Client: The target is an importin N-terminal domain-containing protein: MPAIMTMLADHAARQLLDFSQKLDINLLDNVVNCLYHGEGAQQRMAQEVLTHLKEHPDAWTRVDTILEFSQNMNTKYYGLQILENVIKTRWKILPRNQCEVVKHRKQSM

The starting binder is a nanobody: EVQLVESGGGLVQAGESLRLSCAASGSISNINYMGWYRQPPGKQREGVAAIYFDDGLWYAESVKGRFAISKANAKNTVYLQMNSLRPEDTAVYYCKVISDDTAYWGQGTQVTVSS

Predicted structure:
């Protein structure tokens, strides 16, 4: 089980954390389902992947795709948490004009 | 870090009721999910009932109409009202809370239903 779950975690991390590729929304939905309905190693994998994705500096670029295309309300909520996290962390340390640029990109969704 | 404390388990006779409580404490932020699971003797843990971030409810088919999940307003506490208990409801009951992206589990409380 641990070795198999390590291979699955590596697959999800490679795909979801690779911002040079298109977001695999079905994979993201599956990972979110593992957090909510799984346990043990499967749940821990989901937790790690989702935390690293949310904390990635480019995570905000995924939000509109998540909100438009996911069929899972928990995944859509996760997308909103990405946006909240970016605002909280970047607002405190960015010059005021940089924060306005982030707000305009959010609005174009 | 979040700590979960379950209470309310015990020994009851078939047809009786129990109410389980699970209080979350510690460094609590956004709570996305509060749920109850059970592990019957010699079996894998299974979901029983859940409340999602939008107050949506879910129940396992085996408990619909008999069990009711609820939460305390403005508290970090979830309850499971278990009515019309059957011997097959005998299990260790666990609560699970998801805060942001982290899932926390309680230590479990034993429910035993005698025939």
């Amino acid at each position: 089980m641990p070795a198999i779950m390590t291979m699955l975690a590596d697959h999800a991390a490679r795909q979801l954390l690779d911002f040079s590729q298109k977001l695999d929304i079905n994979l993201l939905d599956n990972v979110v389902n593992c957090l909510y309905h799984g346990e043990g190693a499967q749940q821990r994998m989901a937790q790690e992947v989702l935390t690293h994705l949310k904390e990635h500096p480019d995570a905000w670029t995924r939000v509109d795709t998540i909100l438009e295309f996911s069929q899972n309300m928990n995944t859509k909520y996760y997308g909103l948490q990405i946006l909240e996290n970016v605002i909280k962390t970047r607002w405190k340390i960015l010059p005021r004009n940089q924060c306005e640029v982030v707000k305009h990109r959010k609005q174009s969704m | 870090e979040v700590q979960l404390v379950e209470s309310g388990g015990g020994l009851v006779q078939a047809g009786e009721s129990l109410r389980l409580s699970c209080a979350a404490s510690g460094s609590i932020s956004n709570i996305n999910y509060m749920g109850w699971y059970r592990q019957p003797p010699g079996k894998q843990r299974e979901g029983v009932a859940a409340i999602y971030f939008d107050d949506g409810l879910w129940y396992a088919e085996s408990v619909k109409g008999r069990f009711a999940i609820s939460k305390a307003n403005a508290k970090n506490t979830v309850y499971l009202q278990m009515n019309s208990l059957r011997p097959e409801d005998t299990a260790v009951y666990y609560c699970k809370v998801i805060s942001d992206d982290t899932a926390y589990w309680g230590q479990g409380t034993q429910v035993t239903v005698s025939s």

Where do they meet?

Consultant: On a mostly helical surface. Target Y36 is central, surrounded by binder N32, Y33, Y52 and I98. Target M73 and Y77 meet CDR2, while target Q43, Q47, L50 and K54 meet CDR3. Numbering is sequential along each chain, with no antibody scheme. All structures and binding outcomes here are computed predictions, not measurements. Each design is compared with its parent, the best binder so far.

Client: Binder D101 in CDR3 rests against target L50 and forms a salt bridge with K54. Does D101->G raise, lower or preserve binding?

Consultant: It lowers predicted binding, and no reliable pose emerges. Glycine probably leaves that patch uncovered and makes the loop more flexible.

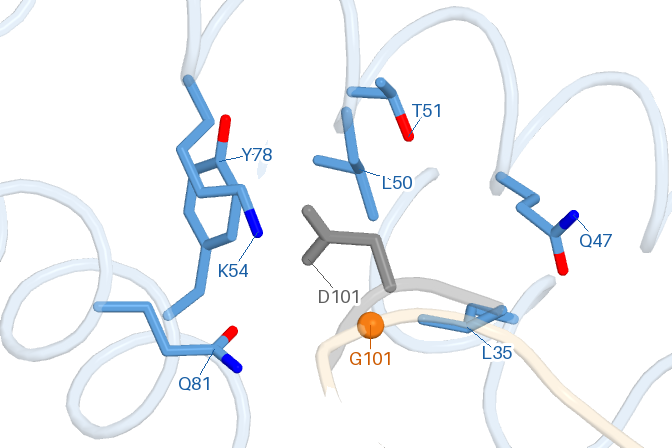
D101->G near target L50 and K54, with the old side chain gray, the new residue orange and target residues blue. Throughout, dashed lines are the polar contacts of just the one model drawn; the discussion ignores those that don't recur across predictions.

Client: Binder Y52 in CDR2 touches target Y36, H37 and N74. Any benefit from Y52->F?

Consultant: None, it's a predicted liability. The ring survives, so the hydroxyl seems to matter, though the parent's contacts don't show why and the new pose is uncertain.

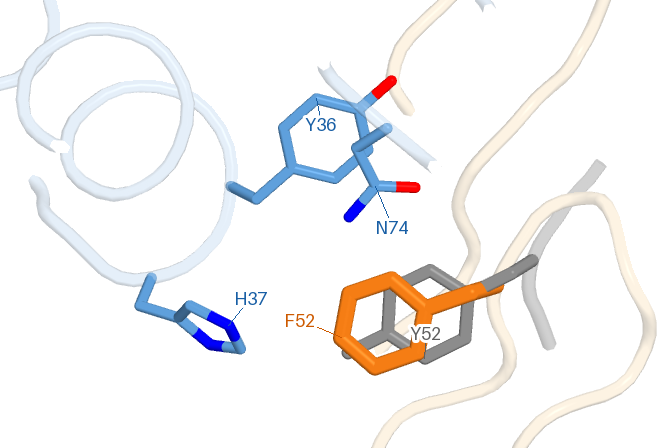
Y52->F beside target Y36, H37 and N74.

Client: Binder F53 in CDR2 lies against target M73 and Y77. If the parent acquires F53->S, which way does binding move?

Consultant: Sharply downward, most likely. The model cannot place this binder with confidence. Serine is presumably too small and polar to cover a methionine and an aromatic ring.

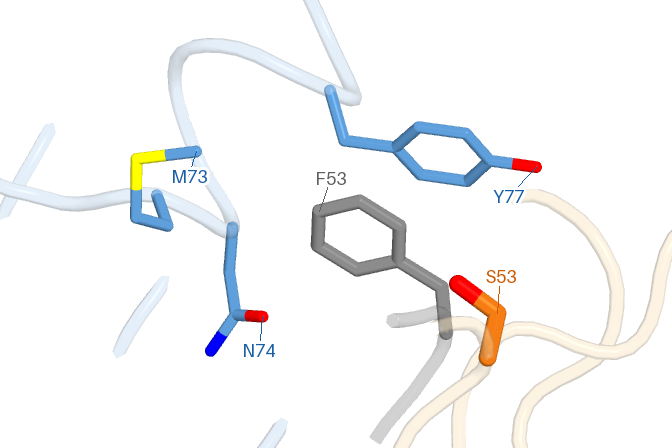
F53->S overlaid on the parent's pose, near target M73, N74 and Y77.

Client: Binder N32 in CDR1 hydrogen-bonds to target Y36 and Q81 and touches Y77. What does N32->D do?

Consultant: It lowers predicted binding and leaves the pose unsettled. Aspartate has a similar shape, but adds a charge and cannot donate hydrogen bonds as the amide does. Either could be costly here.

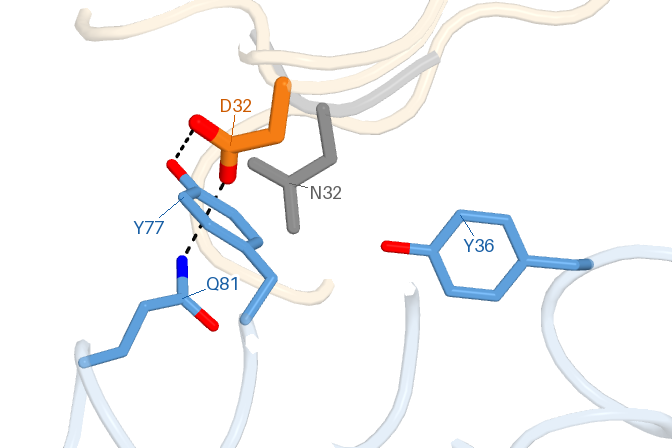
N32->D among target Y36, Y77 and Q81.

Client: Any benefit from pairing Y52->F with D100->N? Binder Y52 meets target Y36, H37 and N74, while CDR3's D100 only grazes target K54 and Q81.

Consultant: No, predicted binding weakens, with no dependable pose. Y52->F is also unfavorable alone, so D100->N doesn't rescue it, and its own effect is unknown.

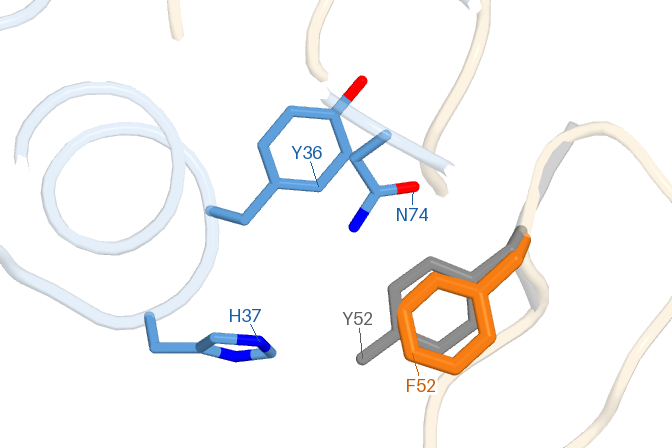
Y52->F from the paired design, overlaid on the parent's pose beside target Y36, H37 and N74.

Client: Binder I98 in CDR3 sits against target L35 and Y36. Where would I98->L take binding?

Consultant: Far downward, the prediction says, and the binder's placement becomes unclear. Leucine is just as large and hydrophobic but branches farther from the backbone, suggesting that exact shape matters here.

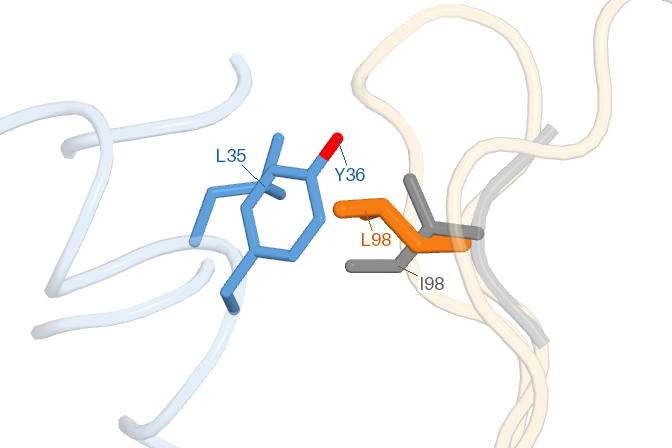
I98->L overlaid on the parent's pose at target L35 and Y36.

Client: Binder A103 in CDR3 touches target Q43, and its backbone hydrogen-bonds to target Q47. Does A103->L raise, lower or preserve binding?

Consultant: It greatly lowers predicted binding. There is no trustworthy pose, but leucine may be too bulky where the backbone approaches the target so closely.

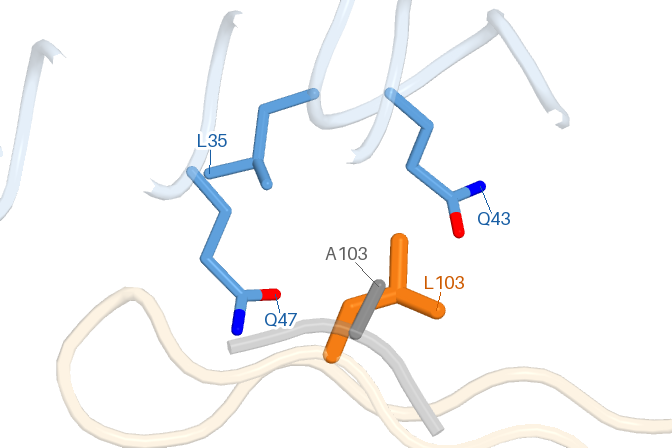
A103->L near target L35, Q43 and Q47.

Client: Binder N32 contacts target Y36, Y77 and Q81, and binder I98 covers target L35 and Y36. Any gain from N32->I with I98->V?

Consultant: None, the pair is a predicted liability with an uncertain pose. Isoleucine cannot make the amide's hydrogen bonds, and valine fills less space at 98. Either or both could be responsible.

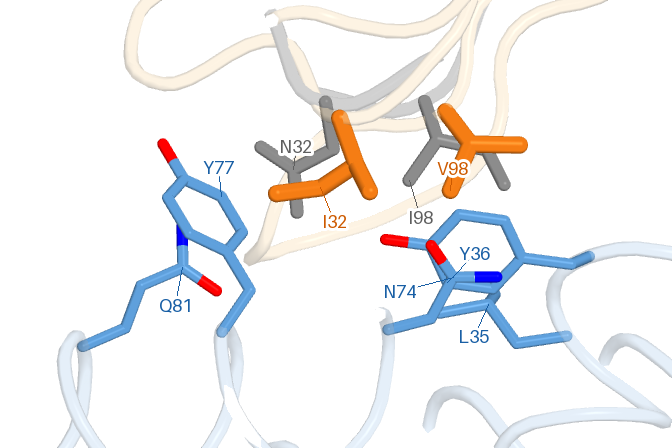
N32->I and I98->V overlaid on the parent's pose, near target L35, Y36, Y77 and Q81.

Client: Suppose the binder's ring against target M73 and Y77 is replaced through F53->T. Which way does binding go?

Consultant: Steeply down, most likely, with no convincing pose. Threonine's methyl group is probably a poor replacement for a broad aromatic face.

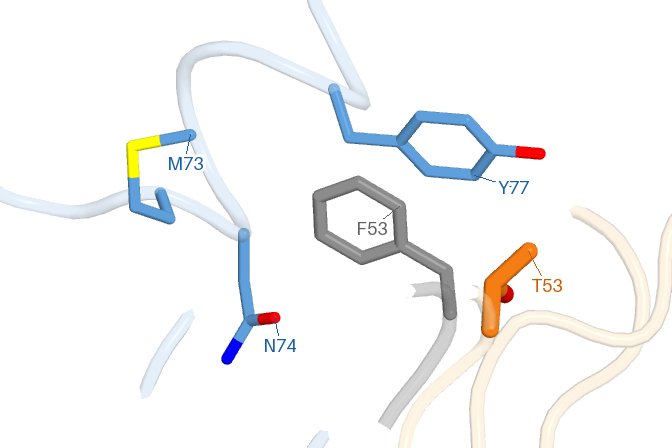
F53->T overlaid on the parent's pose beside target M73, N74 and Y77.

Client: How does Y52->P affect binding, given that tyrosine's contacts with target Y36, H37 and N74?

Consultant: Predicted binding falls a long way, and the pose is unresolved. Proline removes the aromatic ring and constrains the backbone, possibly distorting CDR2.

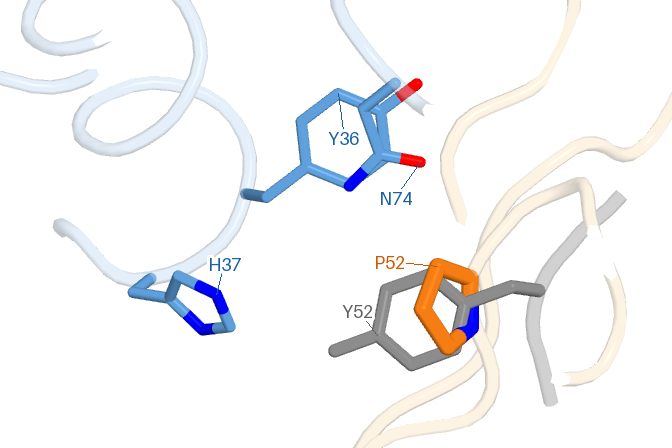
Y52->P near target Y36, H37 and N74.

Client: Any benefit from D101->R, replacing the aspartate that meets target L50 and K54?

Consultant: None, it's expected to weaken binding. The pose is unreliable, but arginine would plausibly bring a positive charge close to that of target K54.

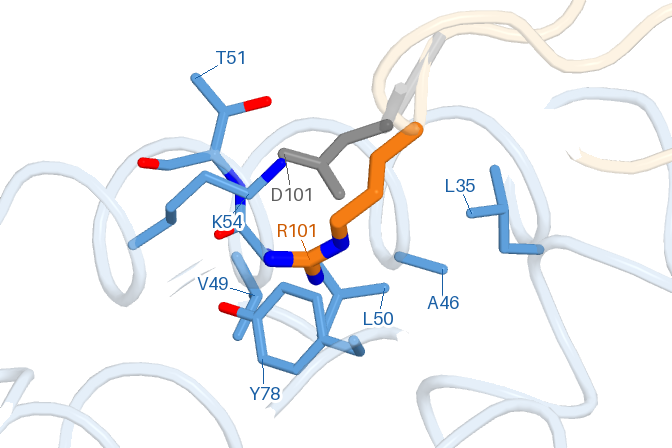
D101->R overlaid on the parent's pose, near target L50, T51, K54 and Y78.

Client: Binder Y33 in CDR1 leans on target Y36, and binder I98 on target L35 and Y36. Where would Y33->W with I98->E move binding?

Consultant: Far downward, most likely, with no clear placement. Burying glutamate on a hydrophobic patch should be costly, and tryptophan adds bulk, but this design cannot separate the two.

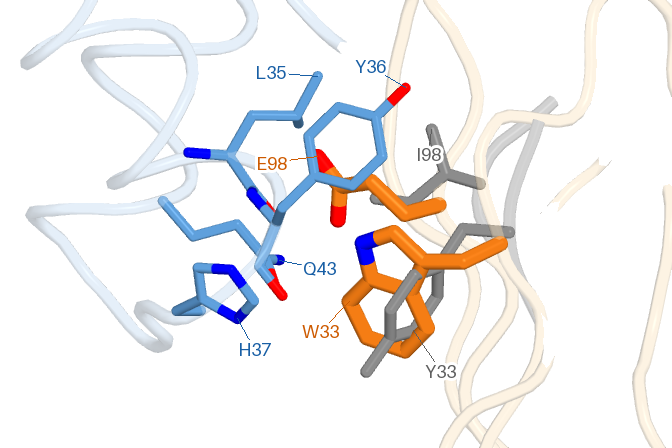
Y33->W and I98->E overlaid on the parent's pose, near target L35, Y36, H37 and Q43.

Client: Does D101->L, at the aspartate touching target L50 and pairing with K54, raise, lower or preserve binding?

Consultant: It raises predicted binding, and this design becomes the parent. Leucine nestles against target L50, K54 and Y78. The salt bridge goes, as does binder N32's hydrogen bond to target Q81. Nonpolar packing, perhaps including the lysine's carbon chain, seems worth more here than charge pairing, which also fits the glycine and arginine results.

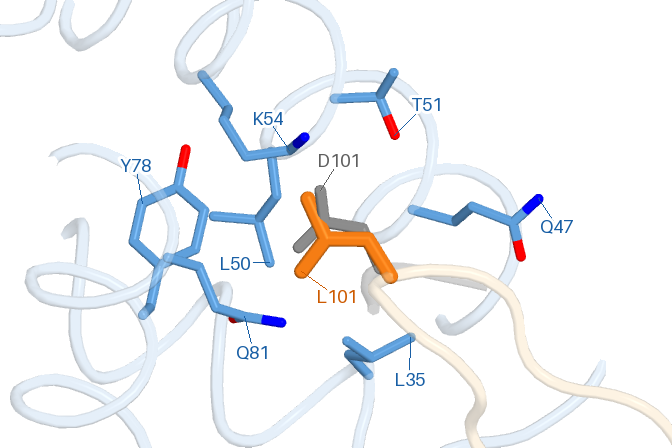
D101->L among target L50, K54 and Y78.

Client: Binder L101 now covers those residues, and binder F53 covers target M73 and Y77. Any benefit from F53->Y with L101->I?

Consultant: No predicted benefit, no real harm, so the parent stays. Tyrosine keeps the ring's contacts and hydrogen-bonds to the backbone of target M73. Isoleucine keeps leucine's contacts and adds target T51. Binder D100 gains a backbone hydrogen bond to target Q81, while binder N32 loses its bond to target Y36. Both substitutions may be tolerated, or their effects may cancel.

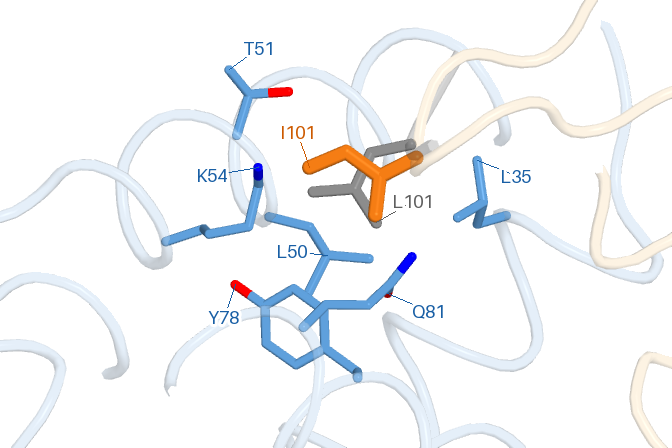
L101->I near target L50, T51, K54 and Y78.

Client: If the parent acquires F53->N, at the contact with target M73 and Y77, which way does binding move?

Consultant: Strongly downward in the prediction, with no settled pose. Asparagine joins serine and threonine in suggesting that smaller polar groups cannot replace the ring.

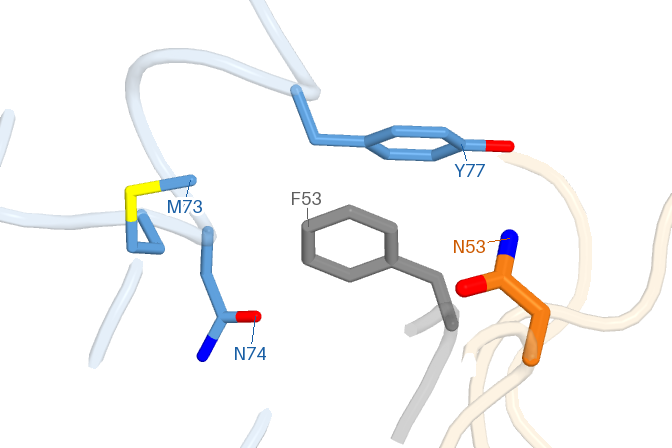
F53->N overlaid on the parent's pose at target M73, N74 and Y77.

Client: Binder Y33 rests on target Y36. What does Y33->F do to binding?

Consultant: It raises predicted binding and is carried forward with L101. Phenylalanine still meets target Y36, so the contacts don't explain the gain. Possibly it avoids the cost of partly burying a hydroxyl.

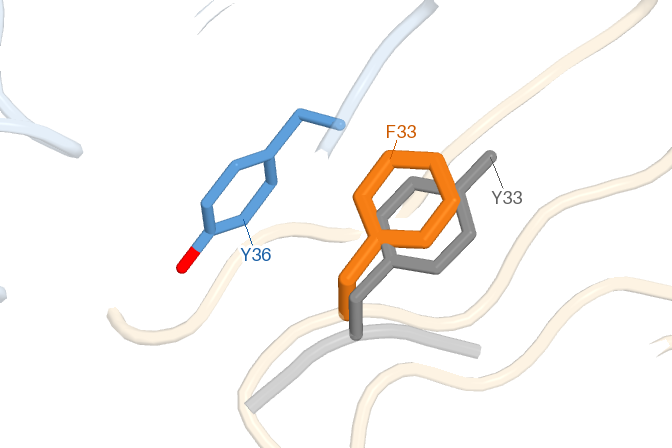
Y33->F beside target Y36.

Client: In CDR3, S99 has no lasting target contact, and D100 only brushes target K54 and Q81. Any benefit from S99->D with D100->E?

Consultant: Yes, a predicted benefit, and both join the parent. D99 makes no consistent contact either. The backbone of E100 hydrogen-bonds to target Q81, and binder N30 gains a hydrogen bond to target Y77. The loops may settle more favorably, despite E100 lying near the like-charged target E84. Neither substitution can be credited alone.

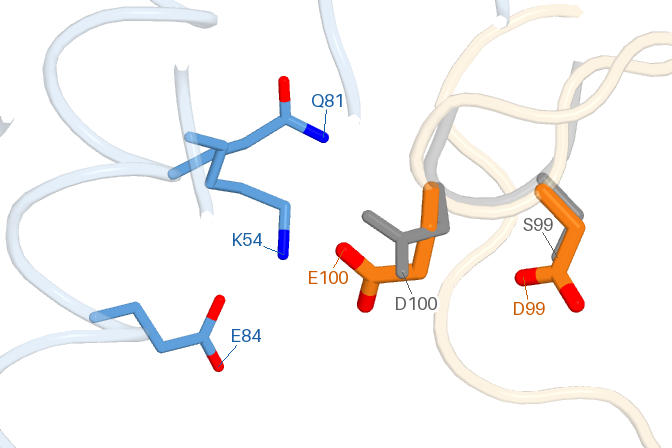
S99->D and D100->E with target K54, Q81 and E84.

Client: Binder F33 lies against target Y36. Where would F33->W take binding?

Consultant: Downward, most likely, so F33 stays. Tryptophan still touches target Y36, binder Y37 gains a hydrogen bond to target H37, and binder E100 is no longer close to target E84. However, binder Y52 loses contact with target Y36, and binder A103 loses its backbone bond to target Q47. The larger ring probably shifts the surrounding interface.

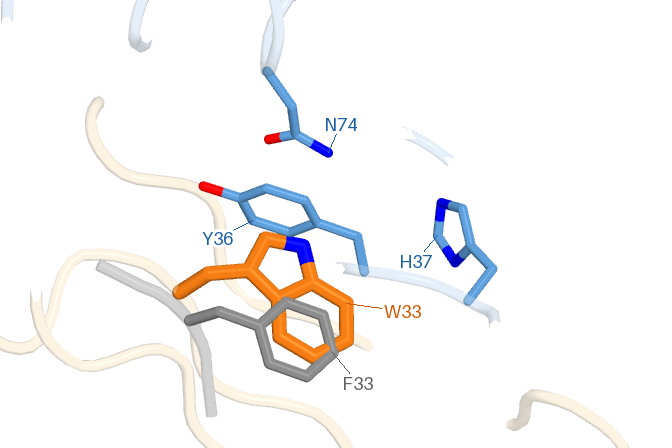
F33->W near target Y36, H37 and N74.

Client: Which design is best overall?

Consultant: The one carrying Y33->F, S99->D, D100->E and D101->L. It has a confidently modeled interface and is predicted to bind far better than the start: EVQLVESGGGLVQAGESLRLSCAASGSISNINFMGWYRQPPGKQREGVAAIYFDDGLWYAESVKGRFAISKANAKNTVYLQMNSLRPEDTAVYYCKVIDELTAYWGQGTQVTVSS

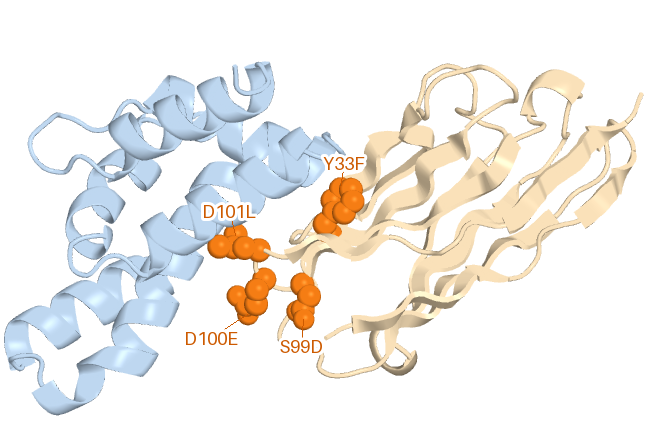
The whole final complex, with the target pale blue, the binder pale orange and side chains that differ from the start as orange spheres.

Client: What does this target want from a binder?

Consultant: The predictions favor a close fit around target Y36, with binder phenylalanine at 33, tyrosine at 52, isoleucine at 98 and a neutral amide at 32. They also favor an aromatic ring at 53 over target M73 and Y77, a branched hydrophobic side chain at 101 against target L50, K54 and Y78, and a small residue at 103. Binder D99 and E100 are favored as a pair.

Binder Y37, K96 and W105 supply modeled hydrogen bonds, and binder R45 pairs with target E39, though no substitution tests these.

The predictions argue against small polar residues at 53, glycine or arginine at 101, aspartate at 32, proline at 52, and extra bulk at 33 or 103. Even conservative changes near target Y36, such as Y52->F and I98->L, are expected to cost binding.